# Nanobody variants against a Bacillota type VI secretion protein

Target, a type VI secretion protein from Bacillota: MQNVIDQMEVQEFKKRNWKILGIINILSPSYHKLDSIYDVLKNDDRGTYKDYIYSVNFLVQEKYINIRNSASHKYEDLADCDDYSELEANLSSKGTRLLKGNIIDDMVTG

Starting nanobody, numbered sequentially along the chain: QVQLVESGGGLVQPGRSLRLSCAASGYDFSFLSLAWYRQAPGKQRELVASISMDGNTDYADSVKGRFTISRDNGKNTVYLQMNSLKPEDTAVYYCNVRYFDYWGQGTQVTVSS

Predicted starting complex, target first:
């Protein structure tokens, strides 16, 4: 029972990561608000906002997406953020290589 | 960048049907949440129908049962089938990438005797 639930949660994480990258890729190269990306995702994903931020942080740490403050255009570490409403993301070159199949990552699958 | 082009508008009599199309140019349409909005003269733009990336749909109460949104990801196209048209449906209809500021130029629908 617990092992099946854990596997479902991992599969949901992988799919969420893939969808986030897919949304960002279509809108490339422009930066877009994390909250706008979430609004698209939440219609087709069962995770919470906290799960979304966890996935965004993973994608930033893996360097698949760039993140910045929408006003200053400066990087802000998610660990130091009180408010994610001012953050925006775009696709990095490494993220492009992942989506085109030049990089394989088991945690990002459609 | 995603670019949207609407077509299929026109002048029709009440009770008739029209099918609007919105073609997108760009990469992969399947990761978009898409919507049709409409704006009548002197009124605010209002959401008519939306469709999520996985195909979940929602409709304004005024069009439920009469209008159907659908998508064909292979053609990068979203459709609005409008049946049982009423004069109150007269408006410019816009295709939109929902939650983002990407809009088509609009197509006029006029329902009149």

All structures and changes in binding described here are computed predictions, not measurements.

1. F31R/Y99L ranks lower than the starting design, which is its parent. In the parent, binder Phe31 in CDR1 lies against target Trp18, Lys19, Gly22 and Ile26, while Tyr99 in CDR3 rests on target Asp39 and Val40. The variant has no reliable pose. Losing aromatic surface and bringing a charge to a largely nonpolar patch are plausible costs, but the two mutations cannot be separated.

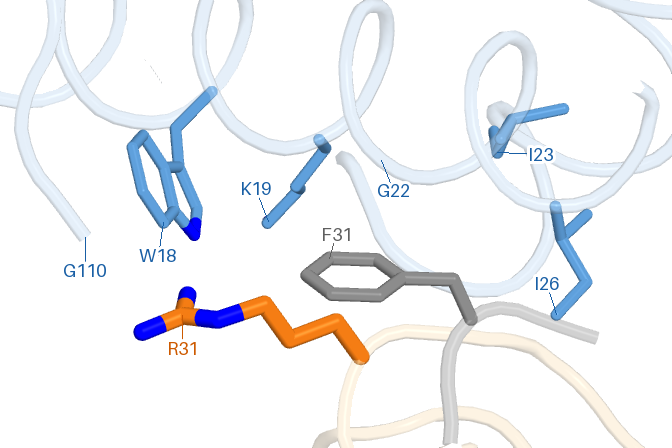
F31R near target Trp18, Lys19, Gly22, Ile23 and Ile26, with the old side chain in gray, the new one in orange and target residues in blue. Here and below, any dashes link polar atoms that lie close in one sampled model; the text counts only contacts that most of the models share.

2. F31L/M53Y is expected to reduce affinity. The parent's Met53, in CDR2, sits among target Lys19, Ile23, Val40 and Asp44, and its backbone hydrogen-bonds to that aspartate. Tyrosine puts a rigid, polar-tipped ring in place of this flexible chain, while leucine removes the ring at binder position 31. The variant's placement is uncertain, and either change could be responsible.

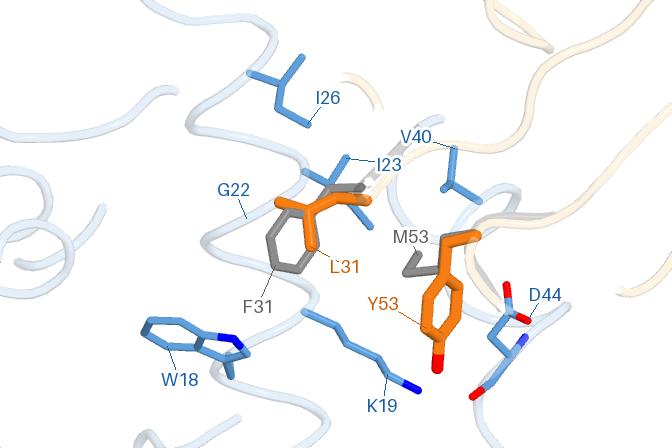
F31L/M53Y laid onto the parent's pose, with target Trp18, Lys19, Ile23, Ile26, Val40 and Asp44.

3. With M53F alone, the modelled interaction gets weaker. Phenylalanine is hydrophobic, as suits target Ile23 and Val40, yet no dependable pose emerges. A ring cannot bend as methionine does, so it may be hard to accommodate in the surroundings this parent provides.

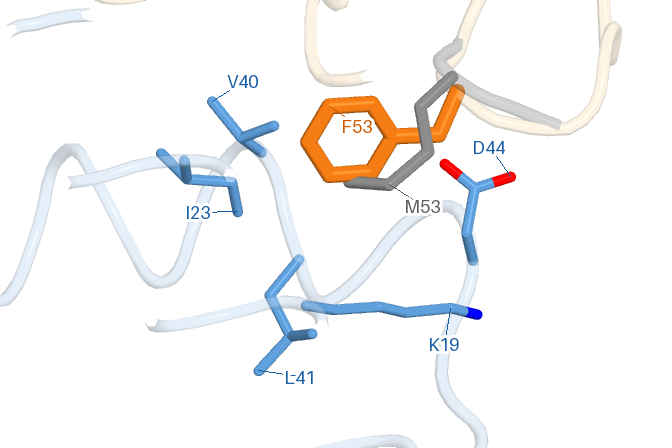
M53F overlaid on the parent's pose, among target Lys19, Ile23, Val40, Leu41 and Asp44.

4. The F31V variant is expected to be a weaker binder. Target Gly22 has no side chain and leaves an open spot on its helix, which binder Phe31 covers in the parent. Valine is also nonpolar but probably too short to span the stretch from target Trp18 to Ile26, although its own contacts cannot be assigned.

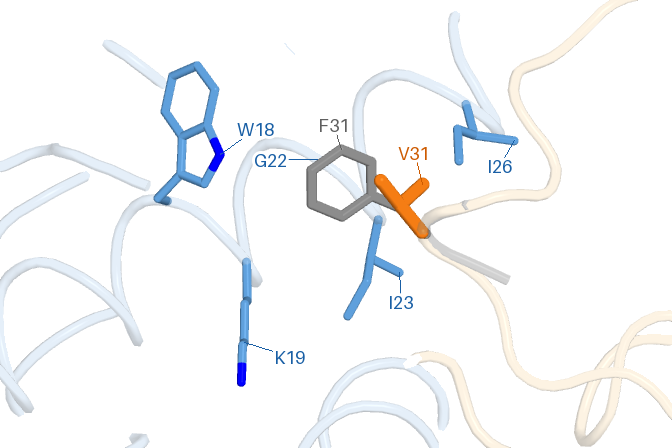
F31V placed on the parent's pose, facing target Trp18, Lys19, Gly22, Ile23 and Ile26.

5. Y27T is expected to enhance affinity, and the variant becomes the parent. Binder Tyr27, in CDR1, makes no consistent contact with the target, whereas threonine settles against target Ile26. The small branched side chain may let this part of the loop approach more closely, and its methyl group is a reasonable partner for isoleucine.

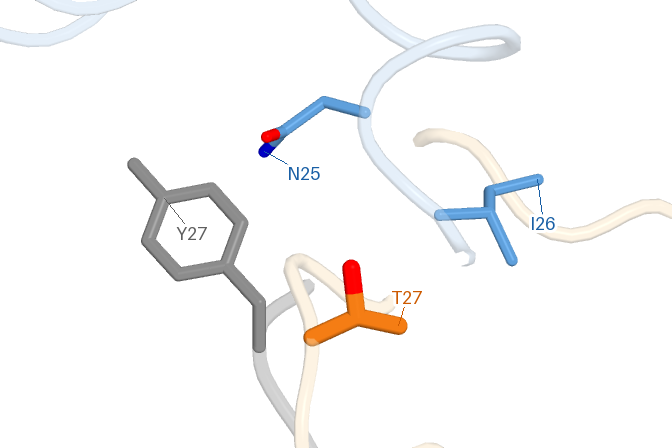
Y27T beside target Asn25 and Ile26.

6. M53F/Y102V ranks far lower than the new parent. There, binder Met53 contacts target Ile23, Val40 and Asp44, and Tyr102 in CDR3 leans on target Leu27. The variant cannot be placed with confidence. Valine may fall short of that leucine, but M53F has already been unfavorable alone, so the loss cannot be assigned to Y102V.

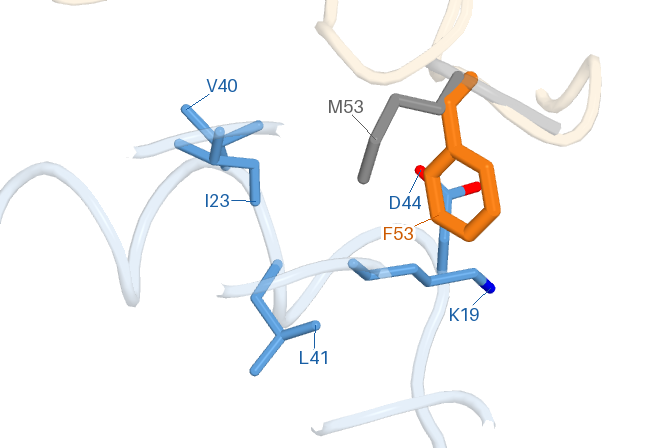
The M53F mutation of this variant on the parent's pose, with target Lys19, Ile23, Val40, Leu41 and Asp44.

7. With F31M/F100N, the modelled interaction gets much weaker. The parent's Phe31 covers target Trp18 and Gly22, and its Phe100, in CDR3, nestles against target His32, Ser36 and Val40. Both rings are removed, and no reliable pose remains. Methionine keeps some nonpolar bulk, whereas asparagine is small and polar; lost hydrophobic packing is a likely cause, with each mutation's share unknown.

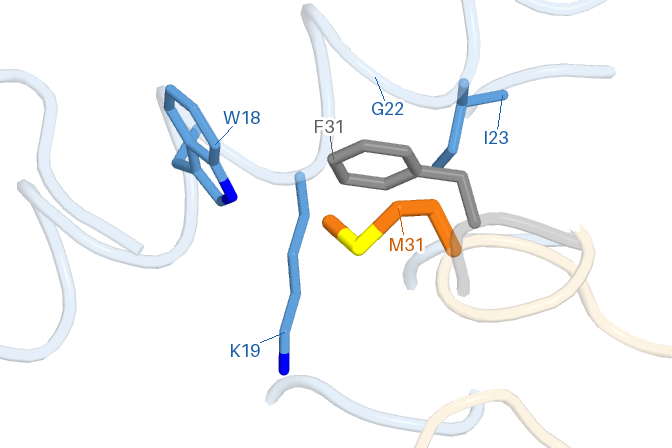
F31M laid onto the parent's pose, near target Trp18, Lys19, Gly22 and Ile23.

8. Y99G is expected to reduce affinity sharply. Binder Tyr99 lies across Asp39 and Val40 on a target helix, and glycine has no side chain to offer them. Glycine may also loosen CDR3 next to binder Phe100. The resulting pose is unresolved, but this single mutation suggests that the tyrosine matters for packing, loop shape or both.

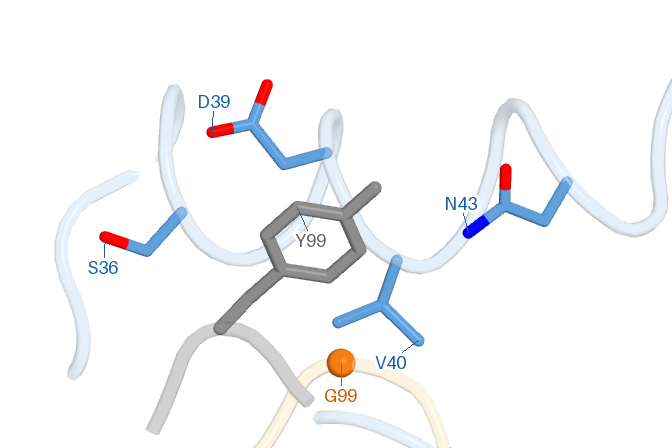
Y99G opposite target Ser36, Asp39, Val40 and Asn43.

9. M53F, now on the parent carrying Thr27, is expected to give a much weaker binder. Methionine's contacts with target Ile23, Val40 and Asp44 give way to an uncertain placement, so the ring still seems poorly accommodated. This mutation alone is enough for a large loss, which leaves the effect of Y102V in variant 6 open.

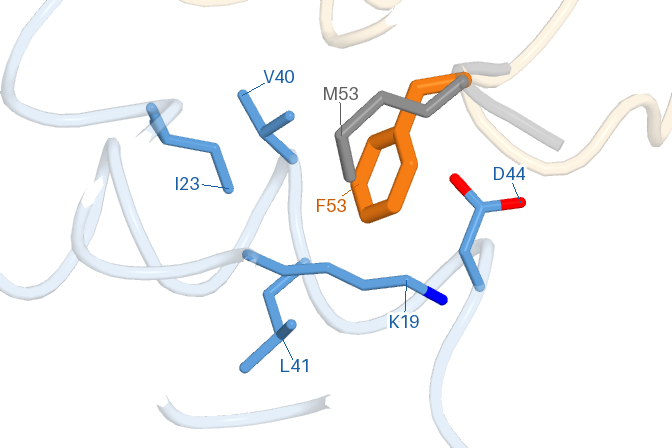
M53F superimposed on the parent's pose, with target Lys19, Ile23, Val40, Leu41 and Asp44.

10. R98A ranks far lower. Binder Arg98, in CDR3, only grazes target Val40, and the alanine variant has no trustworthy pose. So slight a contact does not explain the loss. The arginine may instead support the loop that presents binder Tyr99 and Phe100.

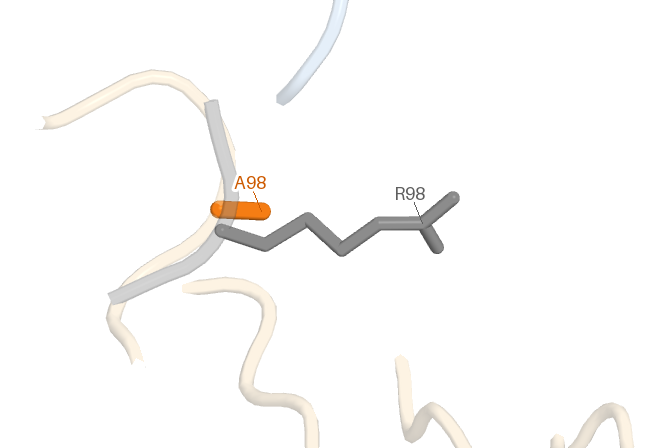
R98A on the parent's pose, with no target residue close enough to be drawn.

11. With L32A/M53F, the modelled interaction gets stronger, and both mutations are carried forward. Binder Phe53 keeps methionine's contacts with target Ile23, Val40 and Asp44, including the backbone hydrogen bond, and also reaches target Lys19. In CDR1, Ala32 only brushes target Ile26, against which leucine was packed, and binder Phe29 now lies on that isoleucine. Binder Phe31 leaves target Trp18 and gains Lys19 and Ile23, while binder Asp54 loses its salt bridge to target Lys19. Since M53F alone ranks far lower on the same parent, the ring's benefit depends on L32A. The smaller residue plausibly gives CDR1 and the ring room to settle together, though L32A is not tested alone.

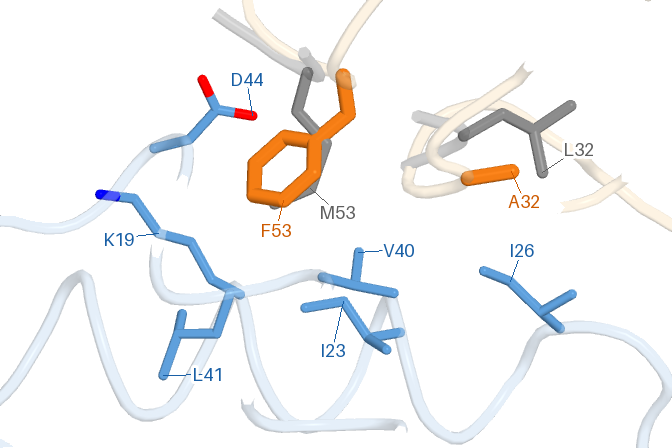
L32A/M53F with target Lys19, Ile23, Ile26, Val40, Leu41 and Asp44.

12. F31D/F53D is expected to be a far weaker binder. The parent's two rings share target Lys19 and Ile23, with binder Phe31 also covering target Gly22 and binder Phe53 extending to target Val40 and Asp44. Aspartate could in principle pair with the lysine, but no convincing pose is found. Burying carboxylates on this nonpolar surface, one of them near target Asp44, is probably too costly.

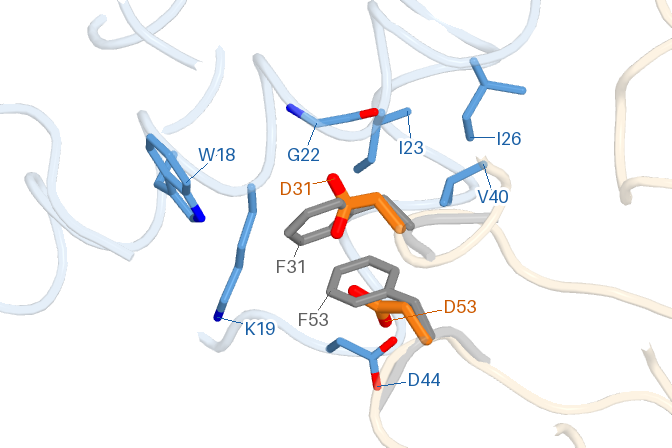
F31D/F53D overlaid on the parent's pose, with target Lys19, Gly22, Ile23, Val40 and Asp44.

13. F29L/D54T ranks higher and becomes the parent. Binder Asp54, in CDR2, makes a backbone hydrogen bond to target Asp44 but also holds a negative charge close to it. Threonine still packs against that aspartate and hydrogen-bonds to it, without the like charge. In CDR1, Leu29 makes only faint contact with target Ile26, where phenylalanine rested, and binder Ser33 loses its contact with target Val40. Relief of repulsion is the most natural reading, although neither mutation is isolated.

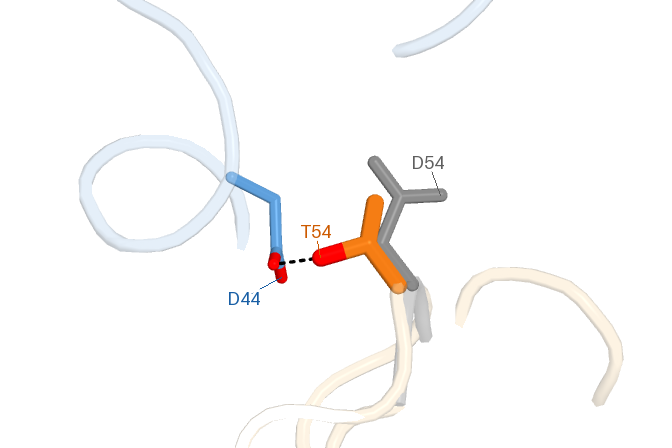
D54T next to target Asp44.

14. L29P/Y102E is expected to reduce affinity greatly. Binder Leu29 hardly reaches target Ile26, but proline restricts the backbone and could reshape CDR1. Glutamate replaces the binder ring lying on target Leu27 with a charge ill suited to a leucine. With no dependable pose for the variant, either explanation or both may apply.

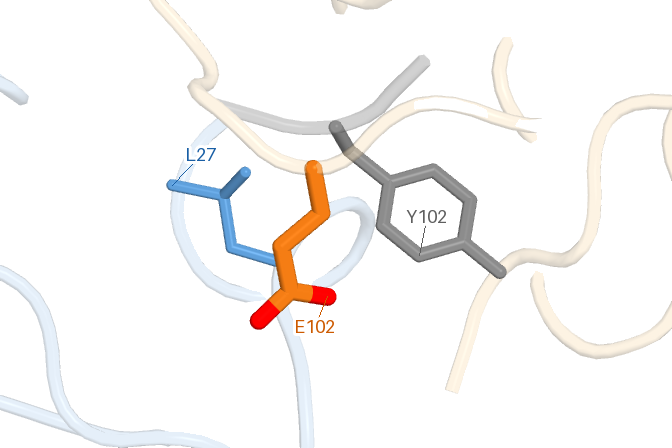
Y102E beside target Leu27.

15. The modelled interaction gets much weaker with N56G/Y99L. The parent's Asn56, in CDR2, hydrogen-bonds to target Asp44 and to the backbone of target Asn43. Its Tyr99 lies along target Ser36, Asp39 and Val40, with a backbone hydrogen bond to the serine. Glycine cannot make side-chain hydrogen bonds, and leucine lacks the broad face of tyrosine. Both losses could matter, but the variant's contacts are unresolved.

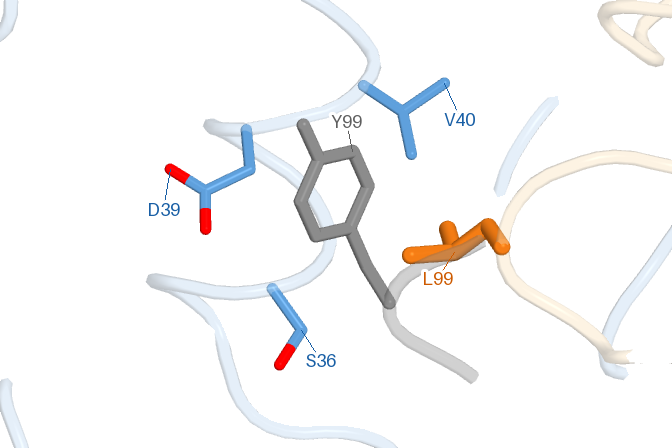
Y99L facing target Ser36, Asp39 and Val40.

16. D28G ranks far lower. Binder Asp28, in CDR1, only skims target Ile26, and glycine makes similarly faint contact with target Gly22, Asn25 and Ile26. The larger changes are elsewhere. Binder Thr27 stops packing against target Leu27 and now bonds to that residue's backbone through its own backbone. Binder Tyr99 loses its packing against target Ser36, while binder Phe31 gains target Ile26. The aspartate may therefore help hold CDR1 in a shape that positions other residues.

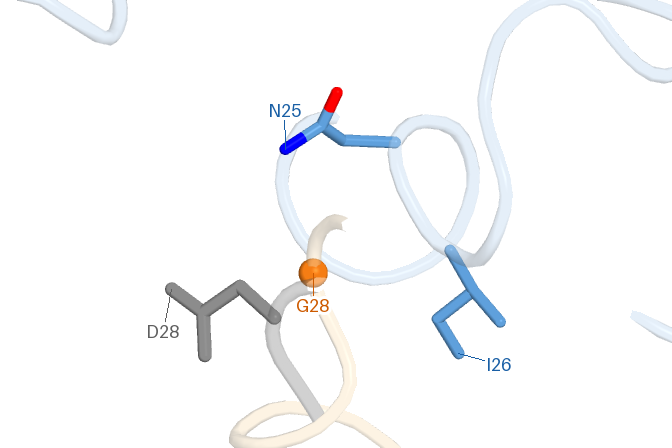
D28G near target Asn25 and Ile26.

17. T27M/D28W is expected to be a much weaker binder. Binder Met27 lies against target Ile26 and Leu27 but lacks threonine's hydroxyl, and the hydrogen bond to the Leu27 backbone disappears. Binder Trp28 forms a backbone-to-backbone hydrogen bond with target Ile26, which makes no use of its ring. Again binder Phe31 gains target Ile26, and binder Tyr99 loses packing against target Ser36. The added contacts apparently do not make up for disturbing the parent's arrangement.

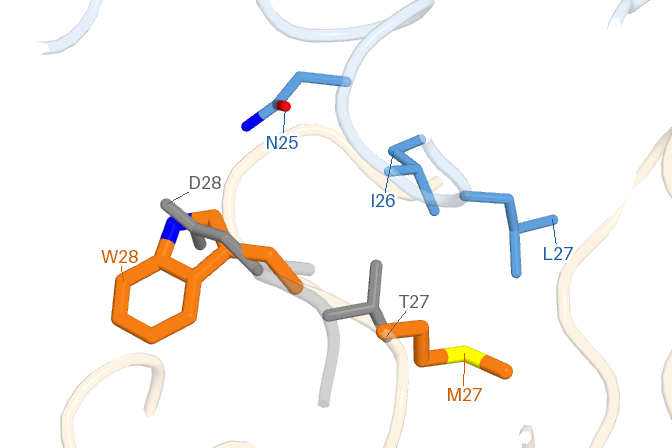
T27M/D28W with target Asn25, Ile26 and Leu27.

18. With D28P/Y99N, the modelled interaction gets far weaker, and the parent is retained. Proline constrains CDR1 where the aspartate has only marginal contact with target Ile26. Asparagine probably cannot cover target Ser36, Asp39 and Val40 as tyrosine does. No reliable pose is available, and both positions are sensitive to single mutations, so either could account for the drop.

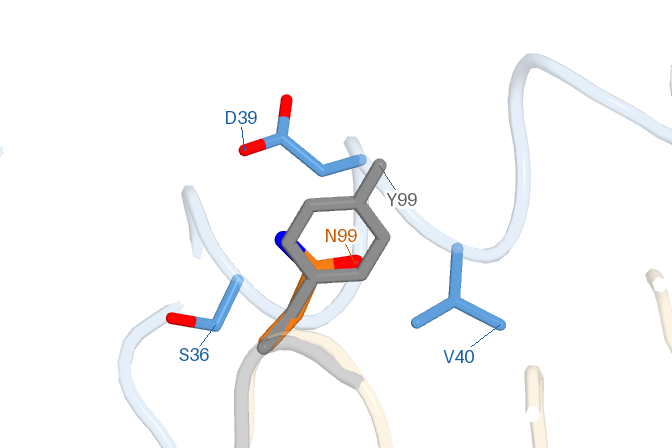
Y99N opposite target Ser36, Asp39 and Val40.

The best design is variant 13, which carries Y27T/F29L/L32A/M53F/D54T. It ranks far higher than the starting nanobody, and its interface is predicted with confidence.

Final sequence: QVQLVESGGGLVQPGRSLRLSCAASGTDLSFASLAWYRQAPGKQRELVASISFTGNTDYADSVKGRFTISRDNGKNTVYLQMNSLKPEDTAVYYCNVRYFDYWGQGTQVTVSS

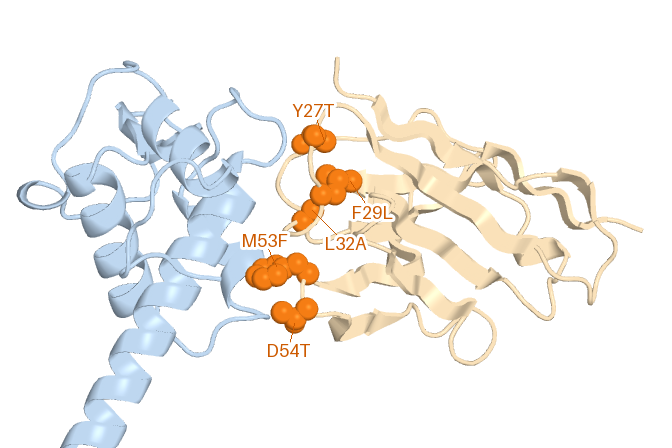
The whole final complex, with the target in pale blue, the binder in pale orange and the side chains that differ from the start as orange spheres.

Against this target, the predictions favor aromatic side chains over the nonpolar surface of the helices and the loop between them. Binder Phe31 covers target Lys19, Gly22 and Ile23, and binder Phe53 bridges target Ile23 and Val40, although that ring is favored only alongside the small Ala32. In CDR3, Tyr99 lies on target Ser36, Asp39 and Val40; Phe100 reaches target Ile23, Ile26, Leu27, His32, Ser36 and Val40; and Tyr102 joins framework Val2 on target Leu27. The case for binder Phe100 and Tyr102 is less direct, since each is changed only with another residue.

Around these rings, the predictions favor small, neutral hydrogen-bonding residues: binder Ser52, Thr54 and Asn56 around target Asp44, and binder Thr27 at the backbone of target Leu27. They also favor keeping binder Asp28 and Arg98, despite how little these touch the target. They disfavor shrinking the aromatic residues or replacing them with charged ones, and probably also placing an acid beside target Asp44, or glycine or proline at the CDR1 positions where these are tried.